# Reading a nanobody interface on the glucose transporter subunit IIA

The target is the PTS glucose transporter subunit IIA from Eubacteriales, part of a bacterial system that imports sugar and phosphorylates it. The binder is a nanobody, numbered here straight along its chain. Its chemical problem is a mixed surface: a greasy patch that wants nonpolar side chains, ringed by acidic residues that want hydrogen bonds or positive charge. Every structure here is a computed model, and every verdict on binding rests on a predicted score for the interface, not on a measurement.

Target sequence: MFKSLKGMFGGKSEEVYTLVSPAKGKAVPLSEVNDPTFADGLLGKGAAVVPAEGKIHAPADGTVEMMFETKHAVSLKTEYGTEILVHVGLDTVNLKGKYYEAHVQAGDAVKAGDLLISFDIDQIKAEGYDVVTPVLVCNTDDYASVDAVTGNDVEPGDTIIKITK

Starting nanobody: QVQLQESGGGLVQAGGSLRLSCAGSGRTSSILLMAWFRQAPGKEREFVSSINWFSGSTVYRDSVKGRFTIARDNAANAVYLQMNSLKPEDTAVYYCAADLDFSSFFYWGQGTQVTVSS

Computed backbone of the complex, before any changes:
Amino acid sequence: MFKSLKGMFGGKSEEVYTLVSPAKGKAVPLSEVNDPTFADGLLGKGAAVVPAEGKIHAPADGTVEMMFETKHAVSLKTEYGTEILVHVGLDTVNLKGKYYEAHVQAGDAVKAGDLLISFDIDQIKAEGYDVVTPVLVCNTDDYASVDAVTGNDVEPGDTIIKITK
Amino acid sequence: QVQLQESGGGLVQAGGSLRLSCAGSGRTSSILLMAWFRQAPGKEREFVSSINWFSGSTVYRDSVKGRFTIARDNAANAVYLQMNSLKPEDTAVYYCAADLDFSSFFYWGQGTQVTVSS
């Protein structure tokens, strides 16, 4: 039975921000990602998605802060100051941009659901790489909590992270 | 390609402070993340704090939030860990680590001992 997690409305309302899945696939906890950079929280809290399709969509409205030269990762910043990193696959920087295509560049404004990156899942797996895609809140410590919503199949637009200010 | 050198460890009374330093040399312009880990005797190495080199965002292990502060000096390619309100359970060897590309490979320093006495 769900109980409200909100504090007193009489004083202050808790602000809750949501990040939506960047990919069609399965949302899993970061702790299941086989890379300590993500699983041990070095880049903050978040979730991961095991993609079923080779498309990465914006998990929130914001501005592209960085499109990595190798196009396997992209960072965004929302108007309310959340710093998001989407990292497509593990150790995939070593592909040097092979099998990745960027659809945005640094400075671009995006809306949740906008296409950011296309990638070839089958070829990346054929080269021996895991395509699991962490989604990190890099400034996790600015917030009271960052909670993953995992265990389900997801589409772009489904909530995978809740951020409580 | 990157060499890391920690300093600043030592013996301190509970409630005291220490400041650890980690200086990087070699191919330091490629660093994207620097972090502190620690390992107490008989325990696994555990994450303490990190700083994201491209944005400046920091992350802390819950047990050190509000007591420890990580900071960077980009000109010196160095990272610092200011440790305040130290507790005996903070006793460990503290290791500096660098990650050049968010890969699973980290460069590690040699470690510096921190001992917090009751």

In the starting model, the binder's F102 (CDR3) lies against the target's L43, F68, L85 and H87, while L33, F37, F47 and F106 cover L42. Around this core, the binder's S55 and S57 hydrogen-bond to the target's E83, S104 to D91, and K65 forms a salt bridge with D141. This design is the first running best.

1. The mutations are V59F in CDR2 and F102L in CDR3. The likely effect of the pair is that binding gets much weaker, so the running best stays. Before the change, V59 sits lightly against the target's L42 and L43, and F102 fills the greasy patch. The mutant has no reliably placed interface, so its new contacts can't be read. One possible reason is size, since phenylalanine is much bulkier than valine at 59, but the pair doesn't separate the two effects.

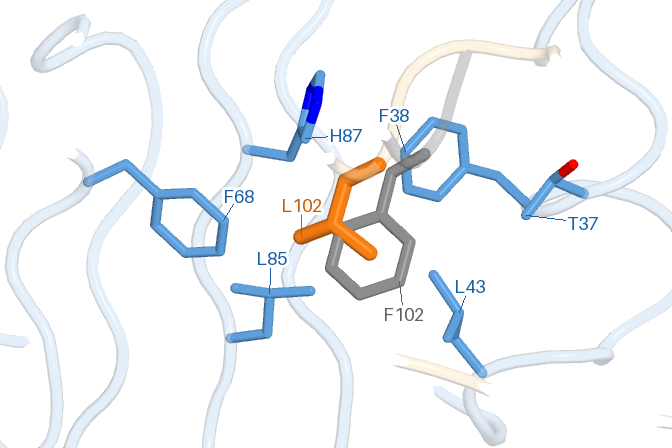
F102L beside the target's L43, F68, L85 and H87, with the old side chain gray, the new one orange and the target's residues blue. Here and below, any dashes link polar atoms that lie close in one sampled model; only those that persist from model to model count as bonds in the text.

2. The mutations are S57Y in CDR2 and S103N in CDR3. Versus the running best, this mutant is probably the weaker binder, and it is set aside. S57 had hydrogen-bonded to the target's E83; Y57 instead lies against L42, L43, G44, T140 and D141. The neighboring S55 also loses its bond to E83, and N103 lacks the backbone hydrogen bond that S103 made to T37. The lost polar contacts with acidic E83 may outweigh the tyrosine's new packing.

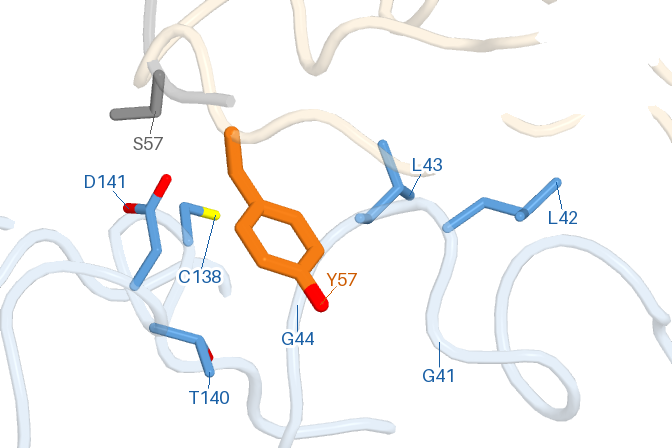
S57Y beside the target's L42, L43, G44, T140 and D141.

3. The mutations are N52P and S57E in CDR2 and S104D in CDR3. Per the model, binding after these changes, relative to the running best, moves sharply downward, and none is kept. In the running best, S57 hydrogen-bonds to the target's E83 and S104 to D91, while N52 only grazes L43 and C138. No dependable pose emerges for the mutant. Charge offers a plausible reason: S57E and S104D each place a negative side chain where the target is already negative. N52P could contribute too.

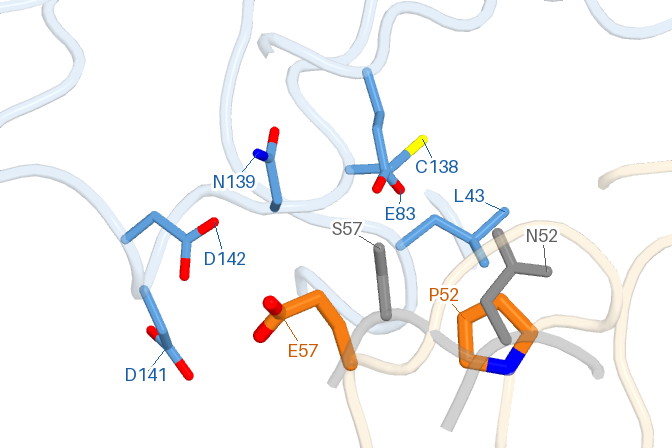
N52P and S57E near the target's L43, E83, C138, N139 and D141.

4. The mutations are N52E in CDR2 and S103L in CDR3. If both are made, binding to the target is likely to be much poorer, so the running best is unchanged. N52 has only light contact with the target's L43 and C138, and S103 reaches T37 through a backbone hydrogen bond. The mutant's placement is too uncertain to show what replaces them. A charged glutamate probably suits the nonpolar side of L43 badly, though S103L may share the blame.

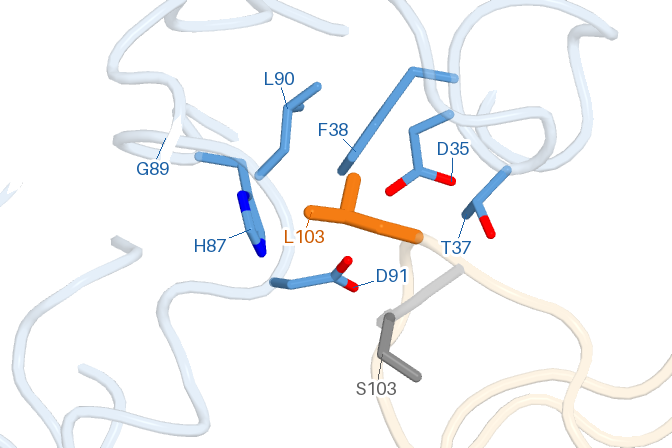
S103L laid onto the earlier design's pose, near the target's D35, T37, H87 and D91.

5. The mutations are F102Y and F106M, both in CDR3. The likely effect of the pair is that binding gets much weaker, and neither is carried forward. F102 packs against the target's L43, F68, L85 and H87, and F106 against L42. The model gives no trustworthy new contacts. F102Y adds a polar hydroxyl to a ring in mostly greasy surroundings, which may be costly, but F106M changes at the same time.

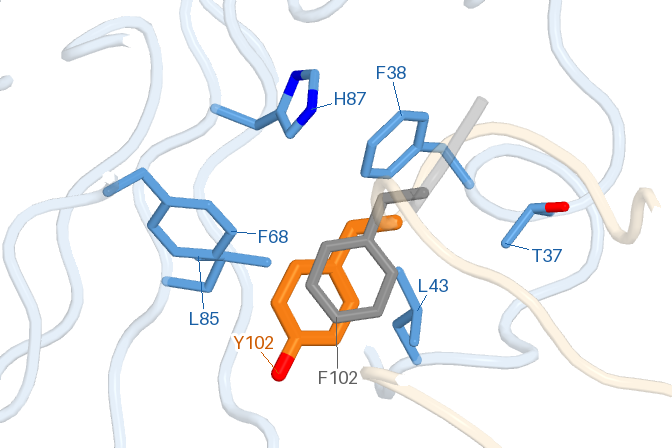
F102Y beside the target's L43, F68, L85 and H87.

6. The mutation is F54Y, alone, in CDR2. Versus the running best, this mutant is probably the stronger binder, and it becomes the new running best. Both F54 and Y54 pack against the target's M66 and S75. The ring stays and a hydroxyl is added, but the listed contacts are identical, so they don't explain the predicted gain.

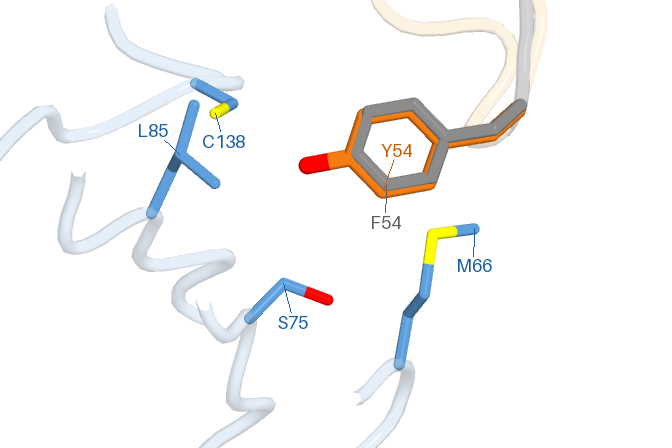
F54Y beside the target's M66, S75, L85 and C138.

7. The mutations, made on the Y54 design, are L32A in CDR1, N52I in CDR2 and S104R in CDR3. Per the model, binding after these changes, relative to the running best, moves neither up nor down, so they aren't kept. A32 gives up L32's packing on the target's F68, while I52 now packs firmly on L43 and C138. R104 gains a salt bridge with D91 and a side-chain hydrogen bond to the backbone of N34. Y54 also reaches E65 and F68, but S103 loses its backbone bond to T37. These gains and losses may roughly cancel.

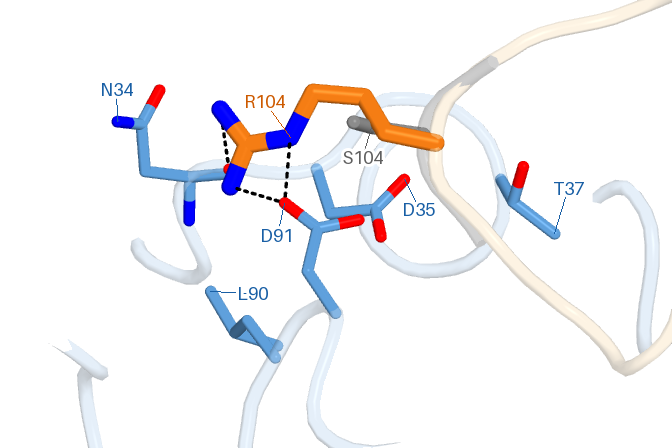
S104R near the target's N34, D35, T37 and D91.

8. The mutations are L32A in CDR1 and N52I in CDR2, with S104 left as serine. If both are made, binding to the target is likely to be better, and this mutant becomes the new running best. A32 again has no steady contact where L32 had packed on the target's F68. I52 packs on L43 and C138, where N52 had only brushed them. A nonpolar side chain suits that spot, which may help explain the gain, though L32A isn't tested separately. Compared with the previous mutant, the result hints that S104R brings no advantage in this background.

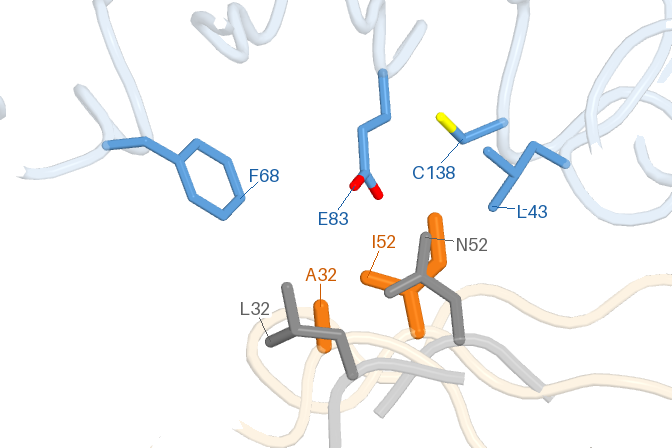
L32A and N52I near the target's L43, F68, E83 and C138.

9. The mutation is Y54F, alone, in CDR2. The likely effect of Y54F is that binding gets weaker, so Y54 stays. In the running best, Y54 packs on the target's E65, M66, F68 and S75; F54 keeps only M66 and S75. S104 also shifts its hydrogen bonds from D35 and T37 to D91. Losing the hydroxyl probably matters, since this is the only atom group removed, and the smaller contact set fits that view.

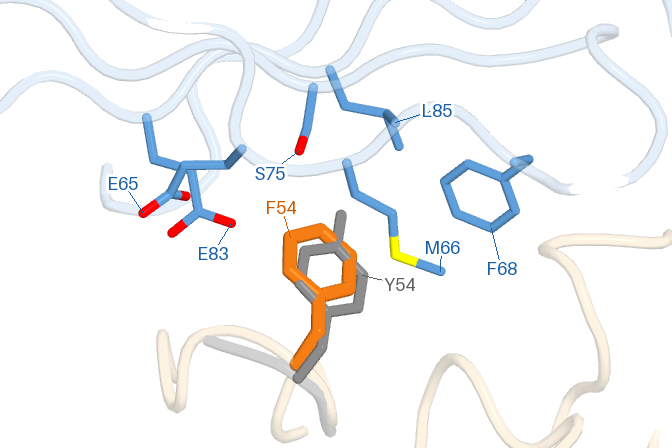
Y54F beside the target's E65, M66, F68 and S75.

10. The mutations are Y54F in CDR2 and S103G and S104R in CDR3. Versus the running best, this mutant is probably the weaker binder, and it is dropped. F54 loses Y54's contact with the target's E65 but keeps M66, F68 and S75. G103 touches the target only lightly, as S103 did. R104 forms a salt bridge with D91, yet the backbone bonds from D101 to H72 and from F102 to H87 disappear. The new charge pairing apparently doesn't make up for the other changes.

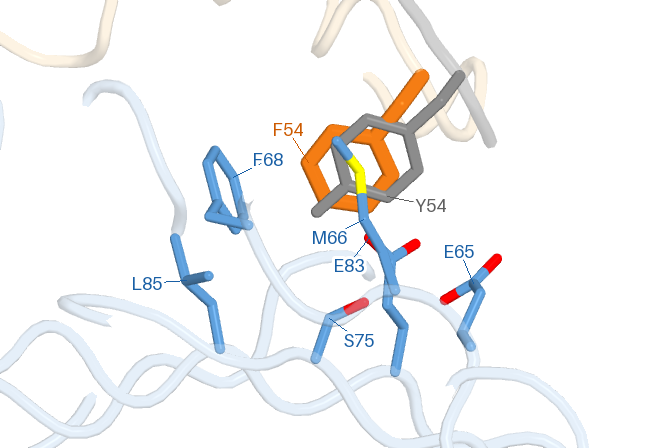
Y54F beside the target's E65, M66, F68 and S75, in the mutant that also carries S103G and S104R.

11. The mutations are S50L and Y54V in CDR2 and D99Y in CDR3. Per the model, binding after these changes, relative to the running best, moves sharply downward, and all three are discarded. S50 had hydrogen-bonded to the backbone of the target's L42, Y54 had packed on E65, M66, F68 and S75, and D99 had only light contact with T37. The new pose is too unsure to interpret. Leucine can't replace the side-chain hydrogen bond of S50, and this may be part of the loss.

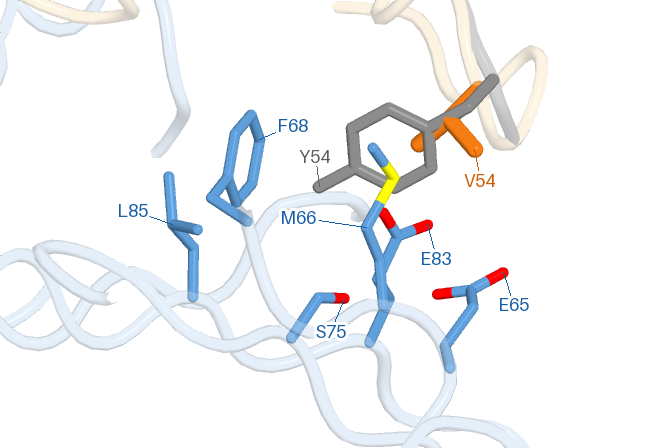
Y54V laid onto the earlier design's pose, near the target's E65, M66, F68 and S75.

12. The mutation is V59Y, alone, in CDR2. If V59Y is made, binding to the target is likely to be much poorer, so V59 stays. V59 packs on the target's L43; Y59 lies against G41, L42 and D141 instead. The neighboring Y60 loses its backbone hydrogen bond to D141. The larger side chain may disturb a closely fitted edge.

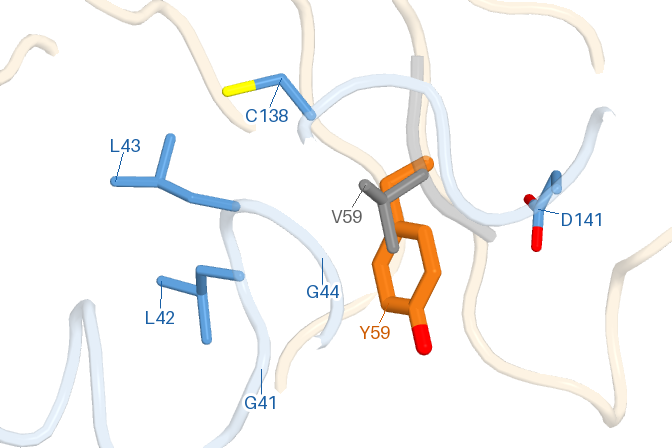
V59Y beside the target's G41, L42, L43 and D141.

13. The mutations are D99S, D101G and S104R, all in CDR3. The likely effect of the set is that binding gets stronger, and this mutant becomes the new running best. S99 has no steady target contact, where D99 had little. G101 makes backbone hydrogen bonds to the target's H72 and H87, where D101 bonded only to H72. R104 forms salt bridges with D35 and D91, and S103 now hydrogen-bonds to D91. Removing two negative charges and adding a positive one plausibly suits this acidic edge, but the three effects can't be separated.

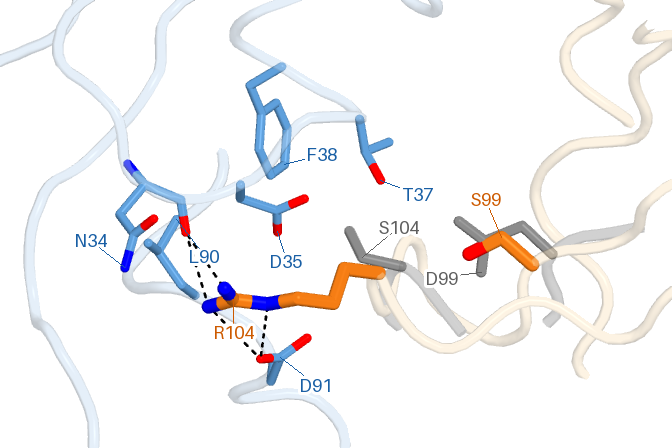
D99S and S104R near the target's N34, D35, T37 and D91.

14. The mutations are Y54K in CDR2 and G101Q in CDR3. Versus the running best, this mutant is probably the weaker binder, and neither change is kept. K54 packs only on the target's M66, losing E65, F68 and S75. Q101 packs on V93 but gives up G101's backbone bonds to H72 and H87. Lysine lacks tyrosine's aromatic ring, which may account for some of the lost packing.

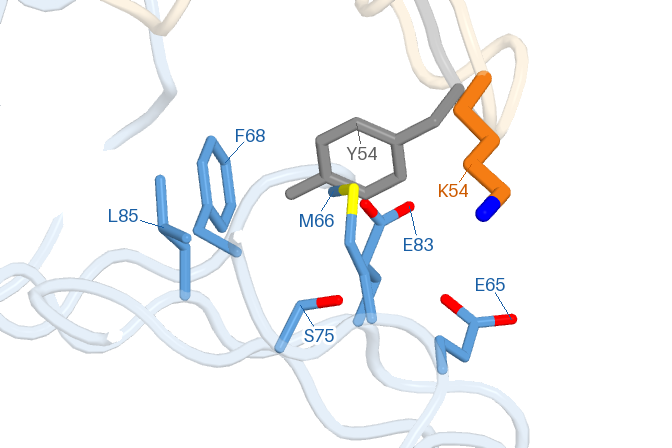
Y54K beside the target's E65, M66, F68 and S75.

15. The mutations are F102L and S103K, both in CDR3. Per the model, binding after these changes, relative to the running best, moves neither up nor down, so the running best stands. L102 still packs on the target's L43, F68 and H87, losing only L85. K103 packs on D91 and V93 in place of S103's hydrogen bond to D91, while R104 loses its salt bridge with D35. Leucine is still nonpolar, which may be why the patch tolerates it here.

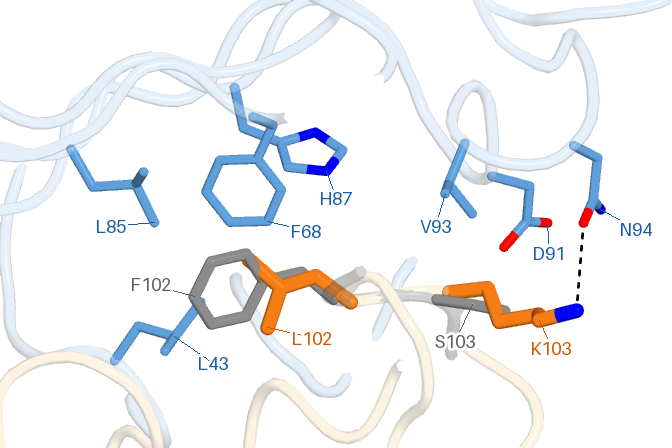
F102L and S103K near the target's L43, F68, L85, H87, D91 and V93.

The overall best is the mutant from paragraph 13, which carries L32A, N52I, F54Y, D99S, D101G and S104R. It is predicted to bind far better than the starting design.

Best design: QVQLQESGGGLVQAGGSLRLSCAGSGRTSSIALMAWFRQAPGKEREFVSSIIWYSGSTVYRDSVKGRFTIARDNAANAVYLQMNSLKPEDTAVYYCAASLGFSRFFYWGQGTQVTVSS

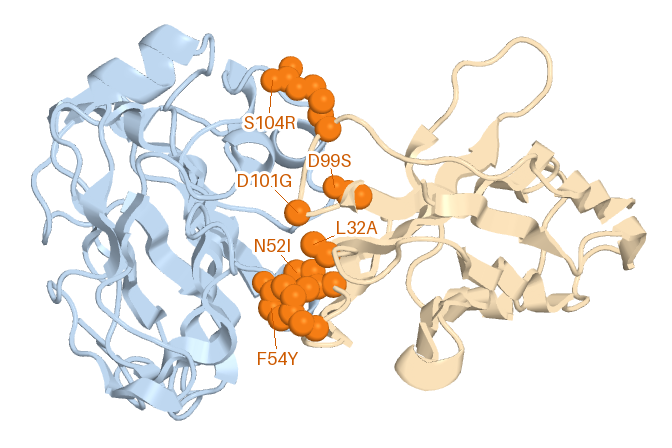
The whole complex, with the target pale blue, the binder pale orange and the side chains that differ from the start shown as orange spheres.

What does this target want from a binder? The predictions favor a nonpolar core: F102 against the target's L43, F68, L85 and H87, with L33, F37, F47 and F106 around L42 and L43. Leucine at 102 looks tolerable alongside S103K, whereas tyrosine there appears only in a failing pair. Position 52 seems to favor nonpolar isoleucine over asparagine, though its gain came together with L32A.

Position 54 has the clearest support: tyrosine is favored over phenylalanine in both directions, and valine and lysine appear only in weaker combinations. Position 59 favors compact valine; tyrosine alone is predicted to be much worse, and phenylalanine appears in a poor pair.

Around the core, small polar side chains at 50, 55 and 57 serve the backbone of L42 and acidic E83, while K65 pairs with D141. Arginine at 104 can pair with D35 and D91, but its predicted value depends on the background. Glycine at 101 keeps backbone bonds to H72 and H87. The predictions advise against bulk at 59 and, more tentatively, against added negative charge at 57 or 104, or at 52 beside L43.